Biochemist: The target is an AlpA family phage regulatory protein from Pseudomonadota, possibly just one domain of it, and the binder is a 94-residue minibinder.

Target sequence: MNQLQTTATQQPDEKLLRVKDVLERLPMSRSSWFNGVKDGRYPRGVKLGPKTVCWRASDINALIRSL

Starting binder: SSSSKSVVDIIEEIAGDLAGIVPFIDEDDADEYIKDIMFDMFRKKAGGGSSSSSSSASKLISSAASKLADAHKAGKDPKTAAKEIAKEAKKANS

Folding the sequences together gives this model.
């Protein structure tokens, strides 16, 4: 019996994006993006540390699909 | 209204608005992003047009942005920091 096929939903879908990377996919001003985050229209992001915020690529892709 | 907003009043508004955004901004890019966002917000609130005070407005905006970025890096509450920065800007320029 060879190695089992892992069915893990794999890390590629969970790439973390900094705001610069988000805005490459969603071309808008930083003020517009962060206002949307503040208003709860966009994902609030993932804190990697007390002072570092990123967004999951899957959340950004889902947001783009809903636009 | 007969009393149009001054540059300092506009800075107070954008600092207050930005305080809700600061927690979502990386410290590594805080200086750059906060300044960019404040200039963008100022341009929108001021309506563009004659920026005869563009050099003094730019100084005030840059100073406020740097102070807010420094406060963020120091771990200060962004709402408190924004209020203090707006108050300092009013004192310095009124």
């Amino acid at each position: 019996m060879n190695q089992l096929q892992t069915t893990a939903t794999q890390q590629p879908d969970e790439k973390l994006l900094r705001v610069k990377d988000v805005l490459e996919r969603l071309p808008m001003s930083r003020s517009s993006w962060f206002n949307g985050v503040k208003d709860g229209r966009y994902p609030r992001g993932v804190k990697l540390g007390p002072k570092t915020v990123c967004w999951r690529a899957s959340d950004i892709n889902a947001l783009i699909r809903s636009l | 209204s007969s009393s149009s907003k001054s540059v300092v009043d506009i800075i107070e508004e954008i600092a207050g608005d930005l305080a809700g955004i600061v927690p979502f901004i990386d410290e590594d890019d805080a200086d750059e992003y906060i300044k960019d966002i404040m200039f963008d917000m100022f341009r929108k609130k001021a309506g563009g047009g004659s920026s005869s005070s563009s050099s003094s407005a730019s100084k005030l905006i840059s100073s406020a942005a740097s102070k807010l970025a420094d406060a963020h890096k120091a771990g200060k509450d962004p709402k408190t920091a924004a209020k203090e920065i707006a108050k300092e800007a009013k004192k310095a320029n009124s």

What is the site like?

Structural biologist: It spans helices, strands and loops, mixing basic, polar and hydrophobic side chains. Every structure and outcome here is a computed prediction, untested by experiment.

Biochemist: What does p.Phe24Ile/p.Ile25Ala/p.Glu27Ile do, where the binder's first two helices meet?

Structural biologist: The starting binder, our initial template, has no reliable placement, so its contacts are unknown. The variant is predicted to impair binding. It remains unplaced, leaving no contacts to explain why.

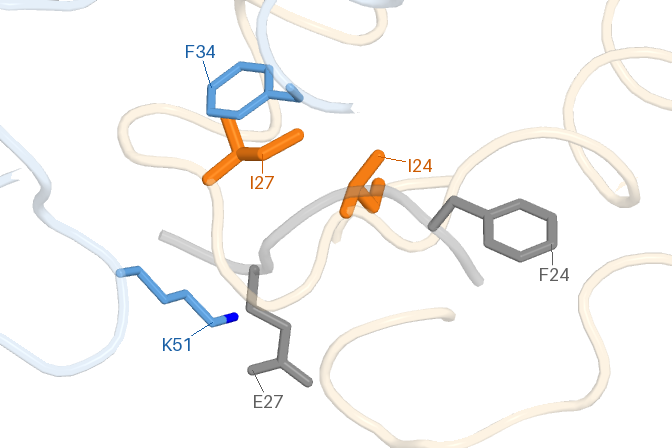
Edits p.Phe24Ile/p.Glu27Ile overlaid near target Phe34 and Lys51, with old side chains gray, new ones orange and target residues blue. Only one of the repeated predictions is pictured each time, with dashes for its possible hydrogen bonds; the text follows the consensus of the predictions, so the two can differ.

Biochemist: And p.Asp26Ser, in the loop between those helices?

Structural biologist: Asp26 likewise has no assignable contacts. This edit is predicted to improve binding and joins the template. The binder now settles on the target, with Ser26 hydrogen-bonding to the backbone of target Val53. A small hydroxyl group plausibly anchors the loop against that strand.

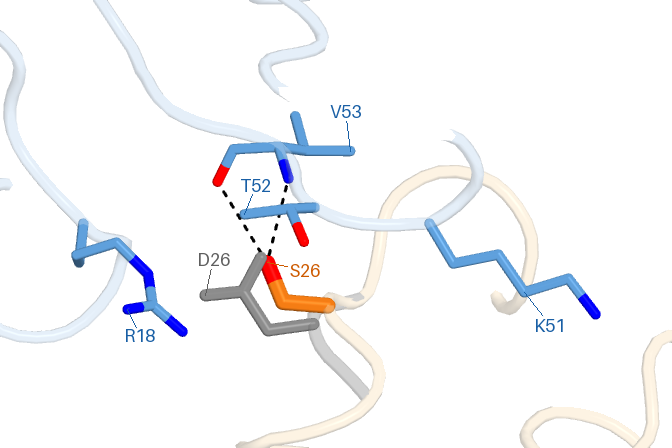
Edit p.Asp26Ser beside target Arg18, Lys51, Thr52 and Val53.

Biochemist: What about p.Ser26Ala/p.Glu27Gln/p.Tyr33Gln/p.Asp36Glu?

Structural biologist: Besides Ser26's bond, these involve the binder's second helix: Glu27 bonds backbone to backbone with target Lys51, Tyr33 rests on target Val19 and Arg30, and Asp36 salt-bridges that arginine. The combination is predicted to impair binding. Both glutamines keep their predecessors' partners, and hydrogen bonds appear to target Arg30 and Thr52. But Ala26 only nestles against the strand and Glu36 loses the salt bridge, which may outweigh those gains.

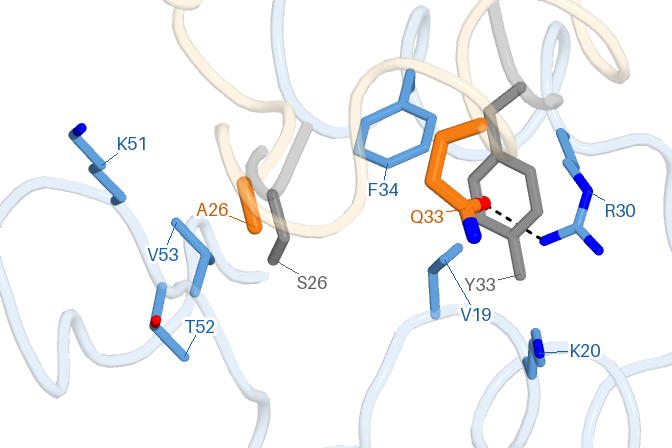
Edits p.Tyr33Gln/p.Ser26Ala near target Val19, Arg30, Thr52 and Val53.

Biochemist: Does p.Lys76Glu matter?

Structural biologist: Binder Lys76 lies in a loop without lasting target contact. Predicted binding is essentially unchanged, so the template stays. Glu76 also makes no contact, probably why reversing the charge matters little, though binder Asp40 now touches target Ser31.

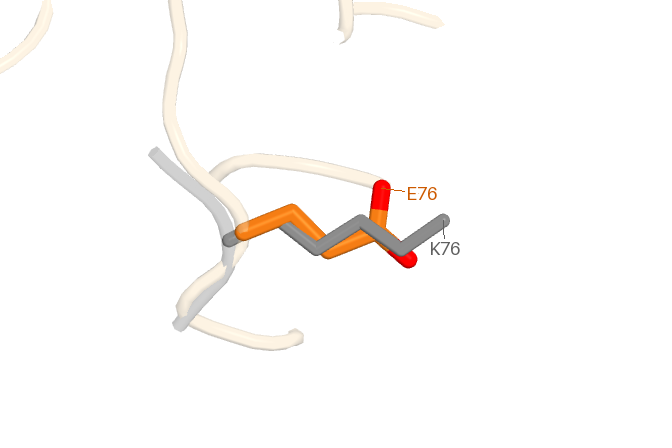
Edit p.Lys76Glu, with no target residue close enough to show.

Biochemist: How does p.Gly20Asp/p.Phe24Met/p.Asp29Glu fare?

Structural biologist: In the binder's first helix, Gly20 grazes target Lys38, and Phe24 covers target Phe34, Val37 and Lys38. In the second, Asp29 salt-bridges target Arg18. Predicted binding stays about level, and nothing is retained. Asp20 leans on the lysine, while Met24 and Glu29 keep the old contacts, as suits swaps preserving hydrophobicity and charge.

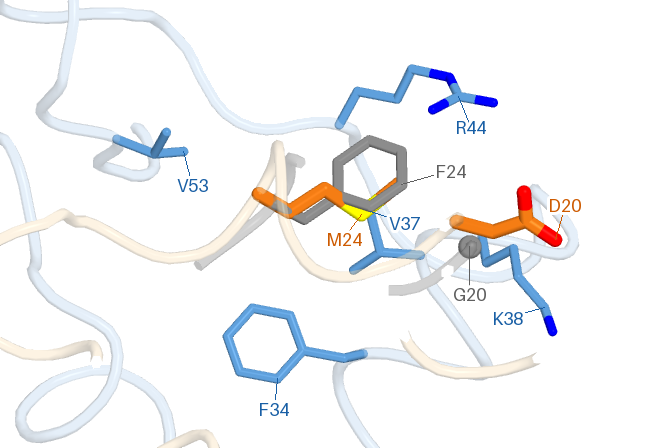
Edits p.Phe24Met/p.Gly20Asp near target Phe34, Val37 and Lys38.

Biochemist: And p.Glu32Lys/p.Tyr33Lys/p.Asp36Glu/p.Ile37Val, along the second helix?

Structural biologist: All four binder residues meet target Arg30, Glu32 only faintly, and Ile37 also lies against target Ser31 and Phe34. The set is predicted to impair binding severely. No dependable arrangement survives. Two lysines near an arginine could be repelled, and valine offers less packing surface, but these effects aren't separable.

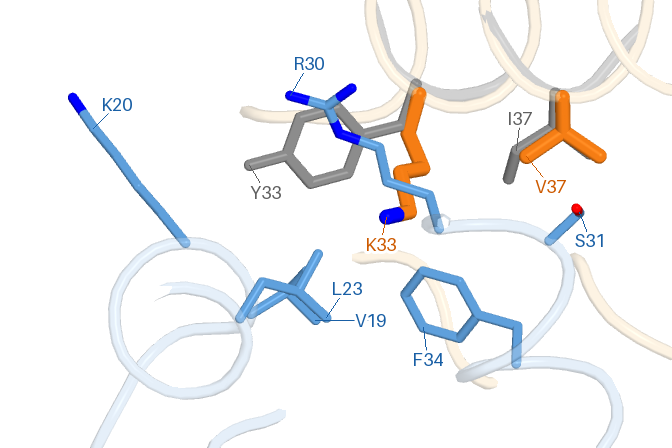
Edits p.Tyr33Lys/p.Ile37Val overlaid on the template's pose near target Val19, Arg30, Ser31 and Phe34.

Biochemist: What of p.Phe24Met/p.Asp29Glu/p.Ser53Ile/p.His72Lys?

Structural biologist: Phe24 covers the target's hydrophobic patch and Asp29 pairs with target Arg18. Binder Ser53, in a loop, and His72, in the third helix, have no regular partners. Together the edits are predicted to improve binding, and all enter the template. Met24 contacts target Phe34 and Val37, Glu29 keeps the bridge, and the other two remain off the interface. Binder Asp17 gains a backbone hydrogen bond with target Lys38, and Asp40 meets target Ser31. No single edit can take the credit.

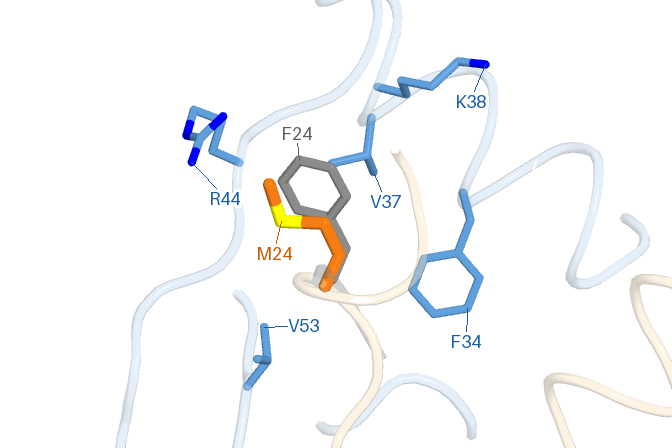
Edit p.Phe24Met near target Phe34, Val37 and Lys38.

Biochemist: What happens with p.Ser26Asp/p.Asp28Glu/p.Glu29Asp/p.Tyr33Val?

Structural biologist: Binder Ser26 holds the target's strand, Asp28 and Glu29 both bridge target Arg18, and Tyr33 lies over target Val19 and Arg30. This variant is predicted to impair binding greatly. Asp26 trades the strand bond for a bridge to Arg18, which Glu28 keeps and Asp29 scarcely reaches. Val33 shifts from target Val19 to Phe34, and hydrogen bonds to target Lys38 and Ser31 disappear. Extra charge pairing apparently cannot replace the original fit.

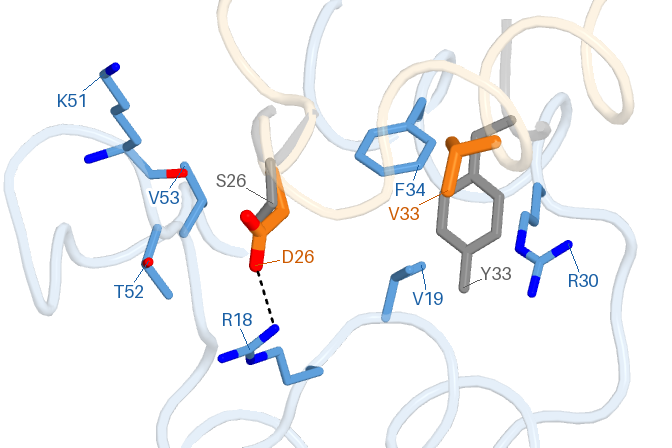
Edits p.Ser26Asp/p.Tyr33Val near target Arg18, Val19, Arg30 and Val53.

Biochemist: And p.Glu29Leu alone?

Structural biologist: Binder Glu29 forms a salt bridge with target Arg18. Replacing it is predicted to impair binding sharply. The binder's position becomes uncertain. Aspartate and glutamate can each make this bridge and leucine cannot, so negative charge seems to be what counts.

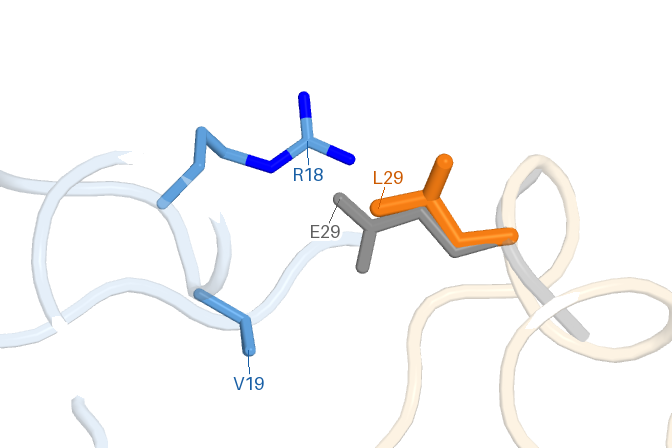
Edit p.Glu29Leu overlaid on the template's pose beside target Arg18 and Val19.

Biochemist: What about returning to phenylalanine with p.Met24Phe?

Structural biologist: Binder Met24 sits on target Phe34 and Val37. Predicted binding hardly moves, and methionine stays. The ring keeps both contacts and adds target Arg44, while binder Asp17 loses its backbone bond. Either large hydrophobic side chain seems adequate.

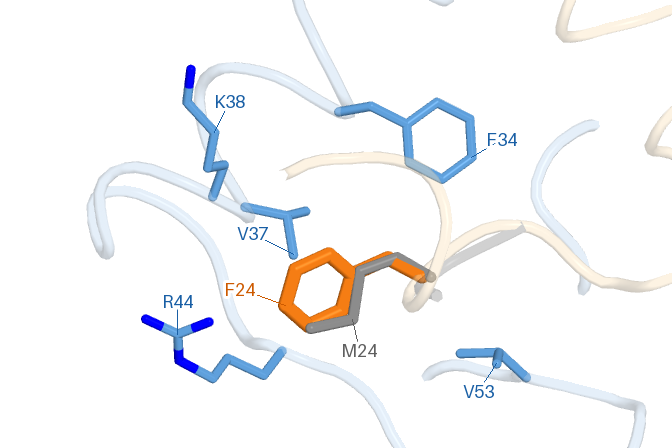
Edit p.Met24Phe near target Phe34, Val37 and Arg44.

Biochemist: How about p.Asp28Glu/p.Glu32Asn/p.Asp36Gln?

Structural biologist: Binder Asp28 pairs with target Arg18, while Glu32 brushes target Arg30 and Asp36 bridges it. The trio is predicted to impair binding heavily. The complex is no longer well defined. Removing two negative charges near Arg30 is a plausible cause, though lengthening Asp28 may contribute.

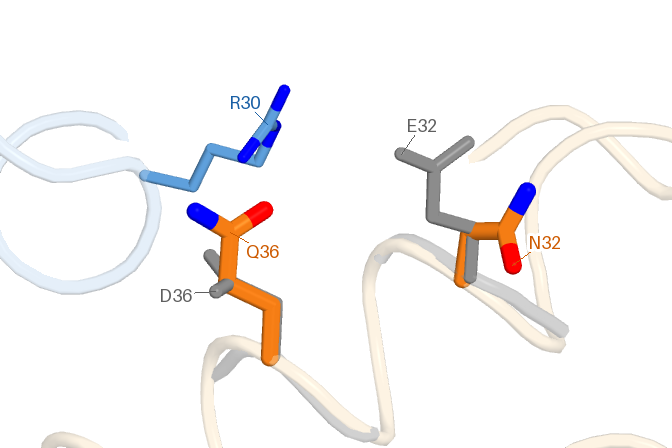
Edits p.Asp36Gln/p.Glu32Asn overlaid on the template's pose beside target Arg30.

Biochemist: And p.Gly16Lys/p.Leu18Met/p.Lys35Ala?

Structural biologist: These binder residues, two in the first helix and one in the second, make no persistent target contact. The variant is predicted to improve binding and becomes the template. The replacements stay off the target too, and binder Asp17 loses its backbone bond, so contacts don't explain it. Lysine and alanine favor helices, so a steadier fold is one possibility.

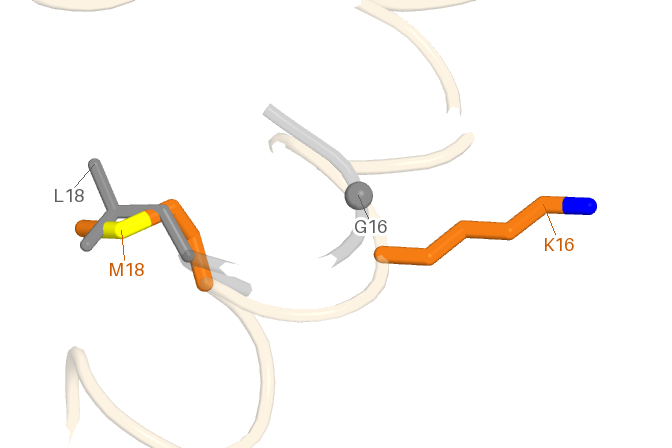
Edits p.Gly16Lys/p.Leu18Met, with no target residue in range.

Biochemist: What does p.Gly20Val/p.Ile25Ala do?

Structural biologist: Binder Gly20 skims target Lys38, and Ile25, in the loop, presses on target Phe34. The pair is predicted to impair binding substantially. The binder has no settled position. Alanine may leave the aromatic ring poorly covered, or branched valine may fit badly in the helix.

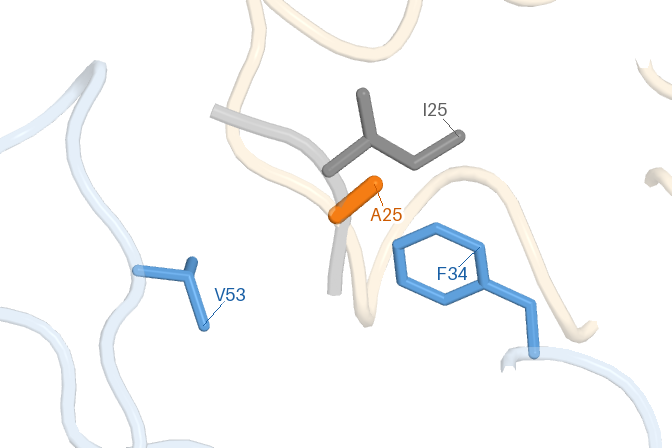
Edit p.Ile25Ala near target Phe34 and Val53.

Biochemist: And p.Ile21Lys?

Structural biologist: Ile21, in the binder's first helix, lies against target Phe34 and Lys38. This edit is predicted to impair binding drastically. The docking becomes unreliable, probably because a positive charge replaces hydrophobic packing next to another lysine.

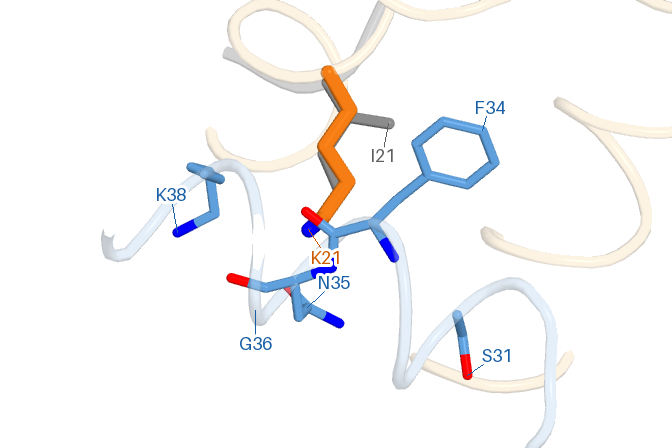
Edit p.Ile21Lys overlaid on the template's pose near target Phe34 and Lys38.

Biochemist: What about p.Ile21Glu/p.Ile37Val/p.Asp40Pro/p.Met41Gln?

Structural biologist: Both binder isoleucines contact target Phe34. Further along the second helix, Asp40 hydrogen-bonds to target Ser31, and Met41 just reaches target Ser31 and Asn35. These edits are predicted to impair binding severely. Again no trustworthy placement emerges. Position 21 may dislike either charge, but proline can also disrupt the helix, so the cause is unresolved.

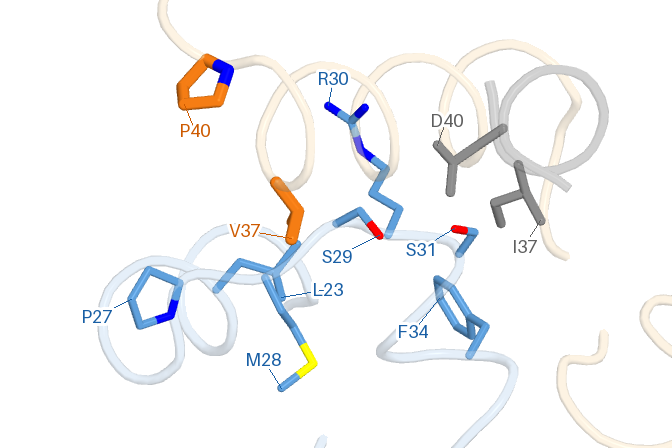
Edits p.Ile37Val/p.Asp40Pro overlaid on the template's pose near target Arg30, Ser31 and Phe34.

Biochemist: How does p.Gly20Asp/p.Ser56Lys fare?

Structural biologist: Binder Gly20 hardly meets target Lys38, and Ser56, in the third helix, has no stable partner. The two are predicted to improve binding and are carried forward. Asp20 now rests on Lys38, as does binder Met24, while Lys56 stays clear. An acid suits that basic neighbor, but Asp20 also appeared in an earlier neutral combination, so its own share is uncertain.

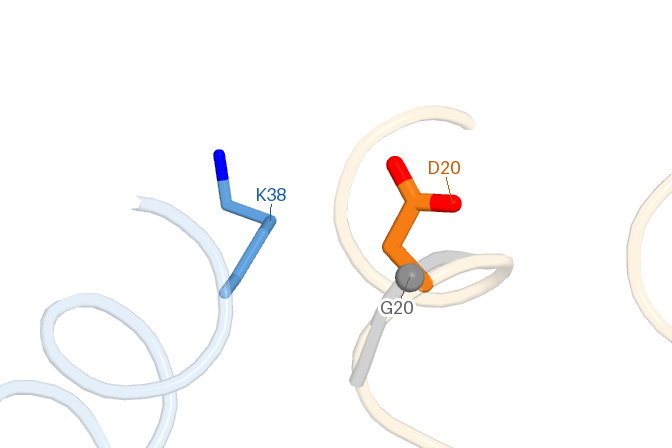
Edit p.Gly20Asp beside target Lys38.

Biochemist: And p.Asp17Thr/p.Ser26Gln/p.Glu27Ile/p.Ile37Phe?

Structural biologist: Binder Asp17 and Glu27 salt-bridge target Lys38 and Lys51 respectively, Ser26 bonds to the strand, and Ile37 fits against target Arg30, Ser31 and Phe34. The variant is predicted to impair binding markedly. Its placement is unclear. Two bridging acids are gone, and the bulkier glutamine and phenylalanine could crowd the interface.

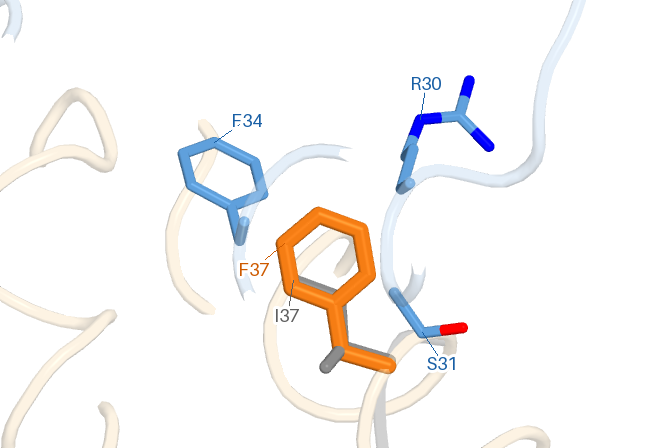
Edit p.Ile37Phe overlaid on the template's pose near target Arg30, Ser31 and Phe34.

Biochemist: What about p.Gly49Ser?

Structural biologist: Binder Gly49 occupies a loop with no sustained target contact. Predicted binding is much the same, so the template stands. Serine doesn't engage the target either, which likely explains the indifference.

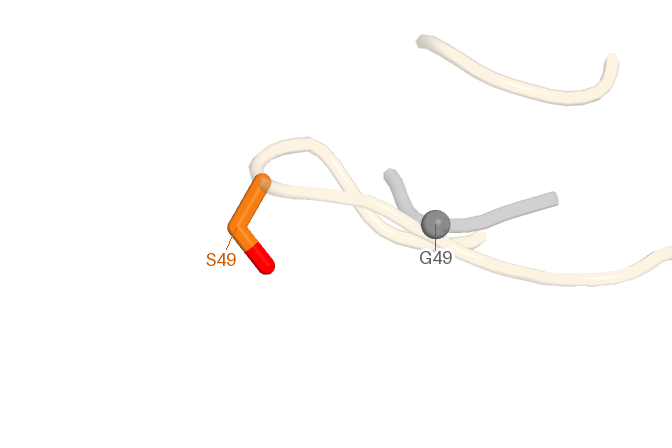
Edit p.Gly49Ser in overlay, with no target residue near enough to draw.

Biochemist: Which design comes out best overall?

Structural biologist: The template completed by p.Gly20Asp/p.Ser56Lys. It has a confidently modelled interface and is predicted to bind far better than the start.

Its sequence: SSSSKSVVDIIEEIAKDMADIVPMISEDEADEYIADIMFDMFRKKAGGGSSSISSKASKLISSAASKLADAKKAGKDPKTAAKEIAKEAKKANS

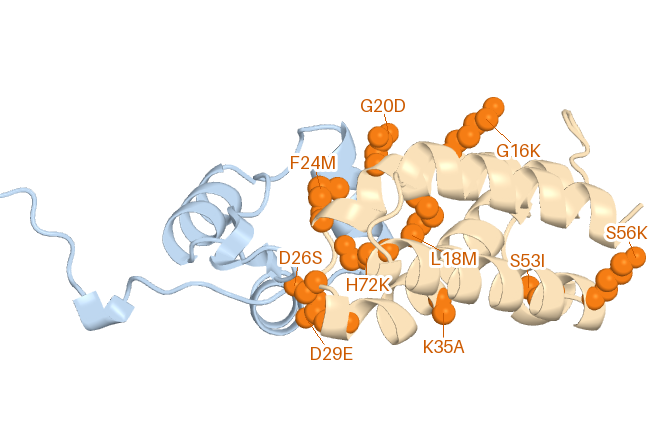
The final complex, with target pale blue, binder pale orange and side chains differing from the start as orange spheres.

Biochemist: So what does this target want from a binder?

Structural biologist: The predictions favor a hydrophobic center ringed by acids. Binder Ile21, Ile25, Ile37 and methionine or phenylalanine at 24 surround target Phe34, while Tyr33 covers target Val19 and Arg30. Among the acids, Asp17 and Asp20 face target Lys38, Glu27 meets Lys51, Asp28 and Glu29 pair with Arg18, and Asp36 bridges Arg30. Serine at binder position 26 bonds to the target's Val53 backbone, and binder Asp40 and Lys44 hydrogen-bond to target Ser31.

Single edits give the clearest support for serine at 26, an acid at 29 and keeping isoleucine at 21. Less certainly, since the evidence comes from combined edits, the predictions argue against shrinking the hydrophobic side chains, removing acids near target Arg30, adding lysines there, or putting proline in the second helix.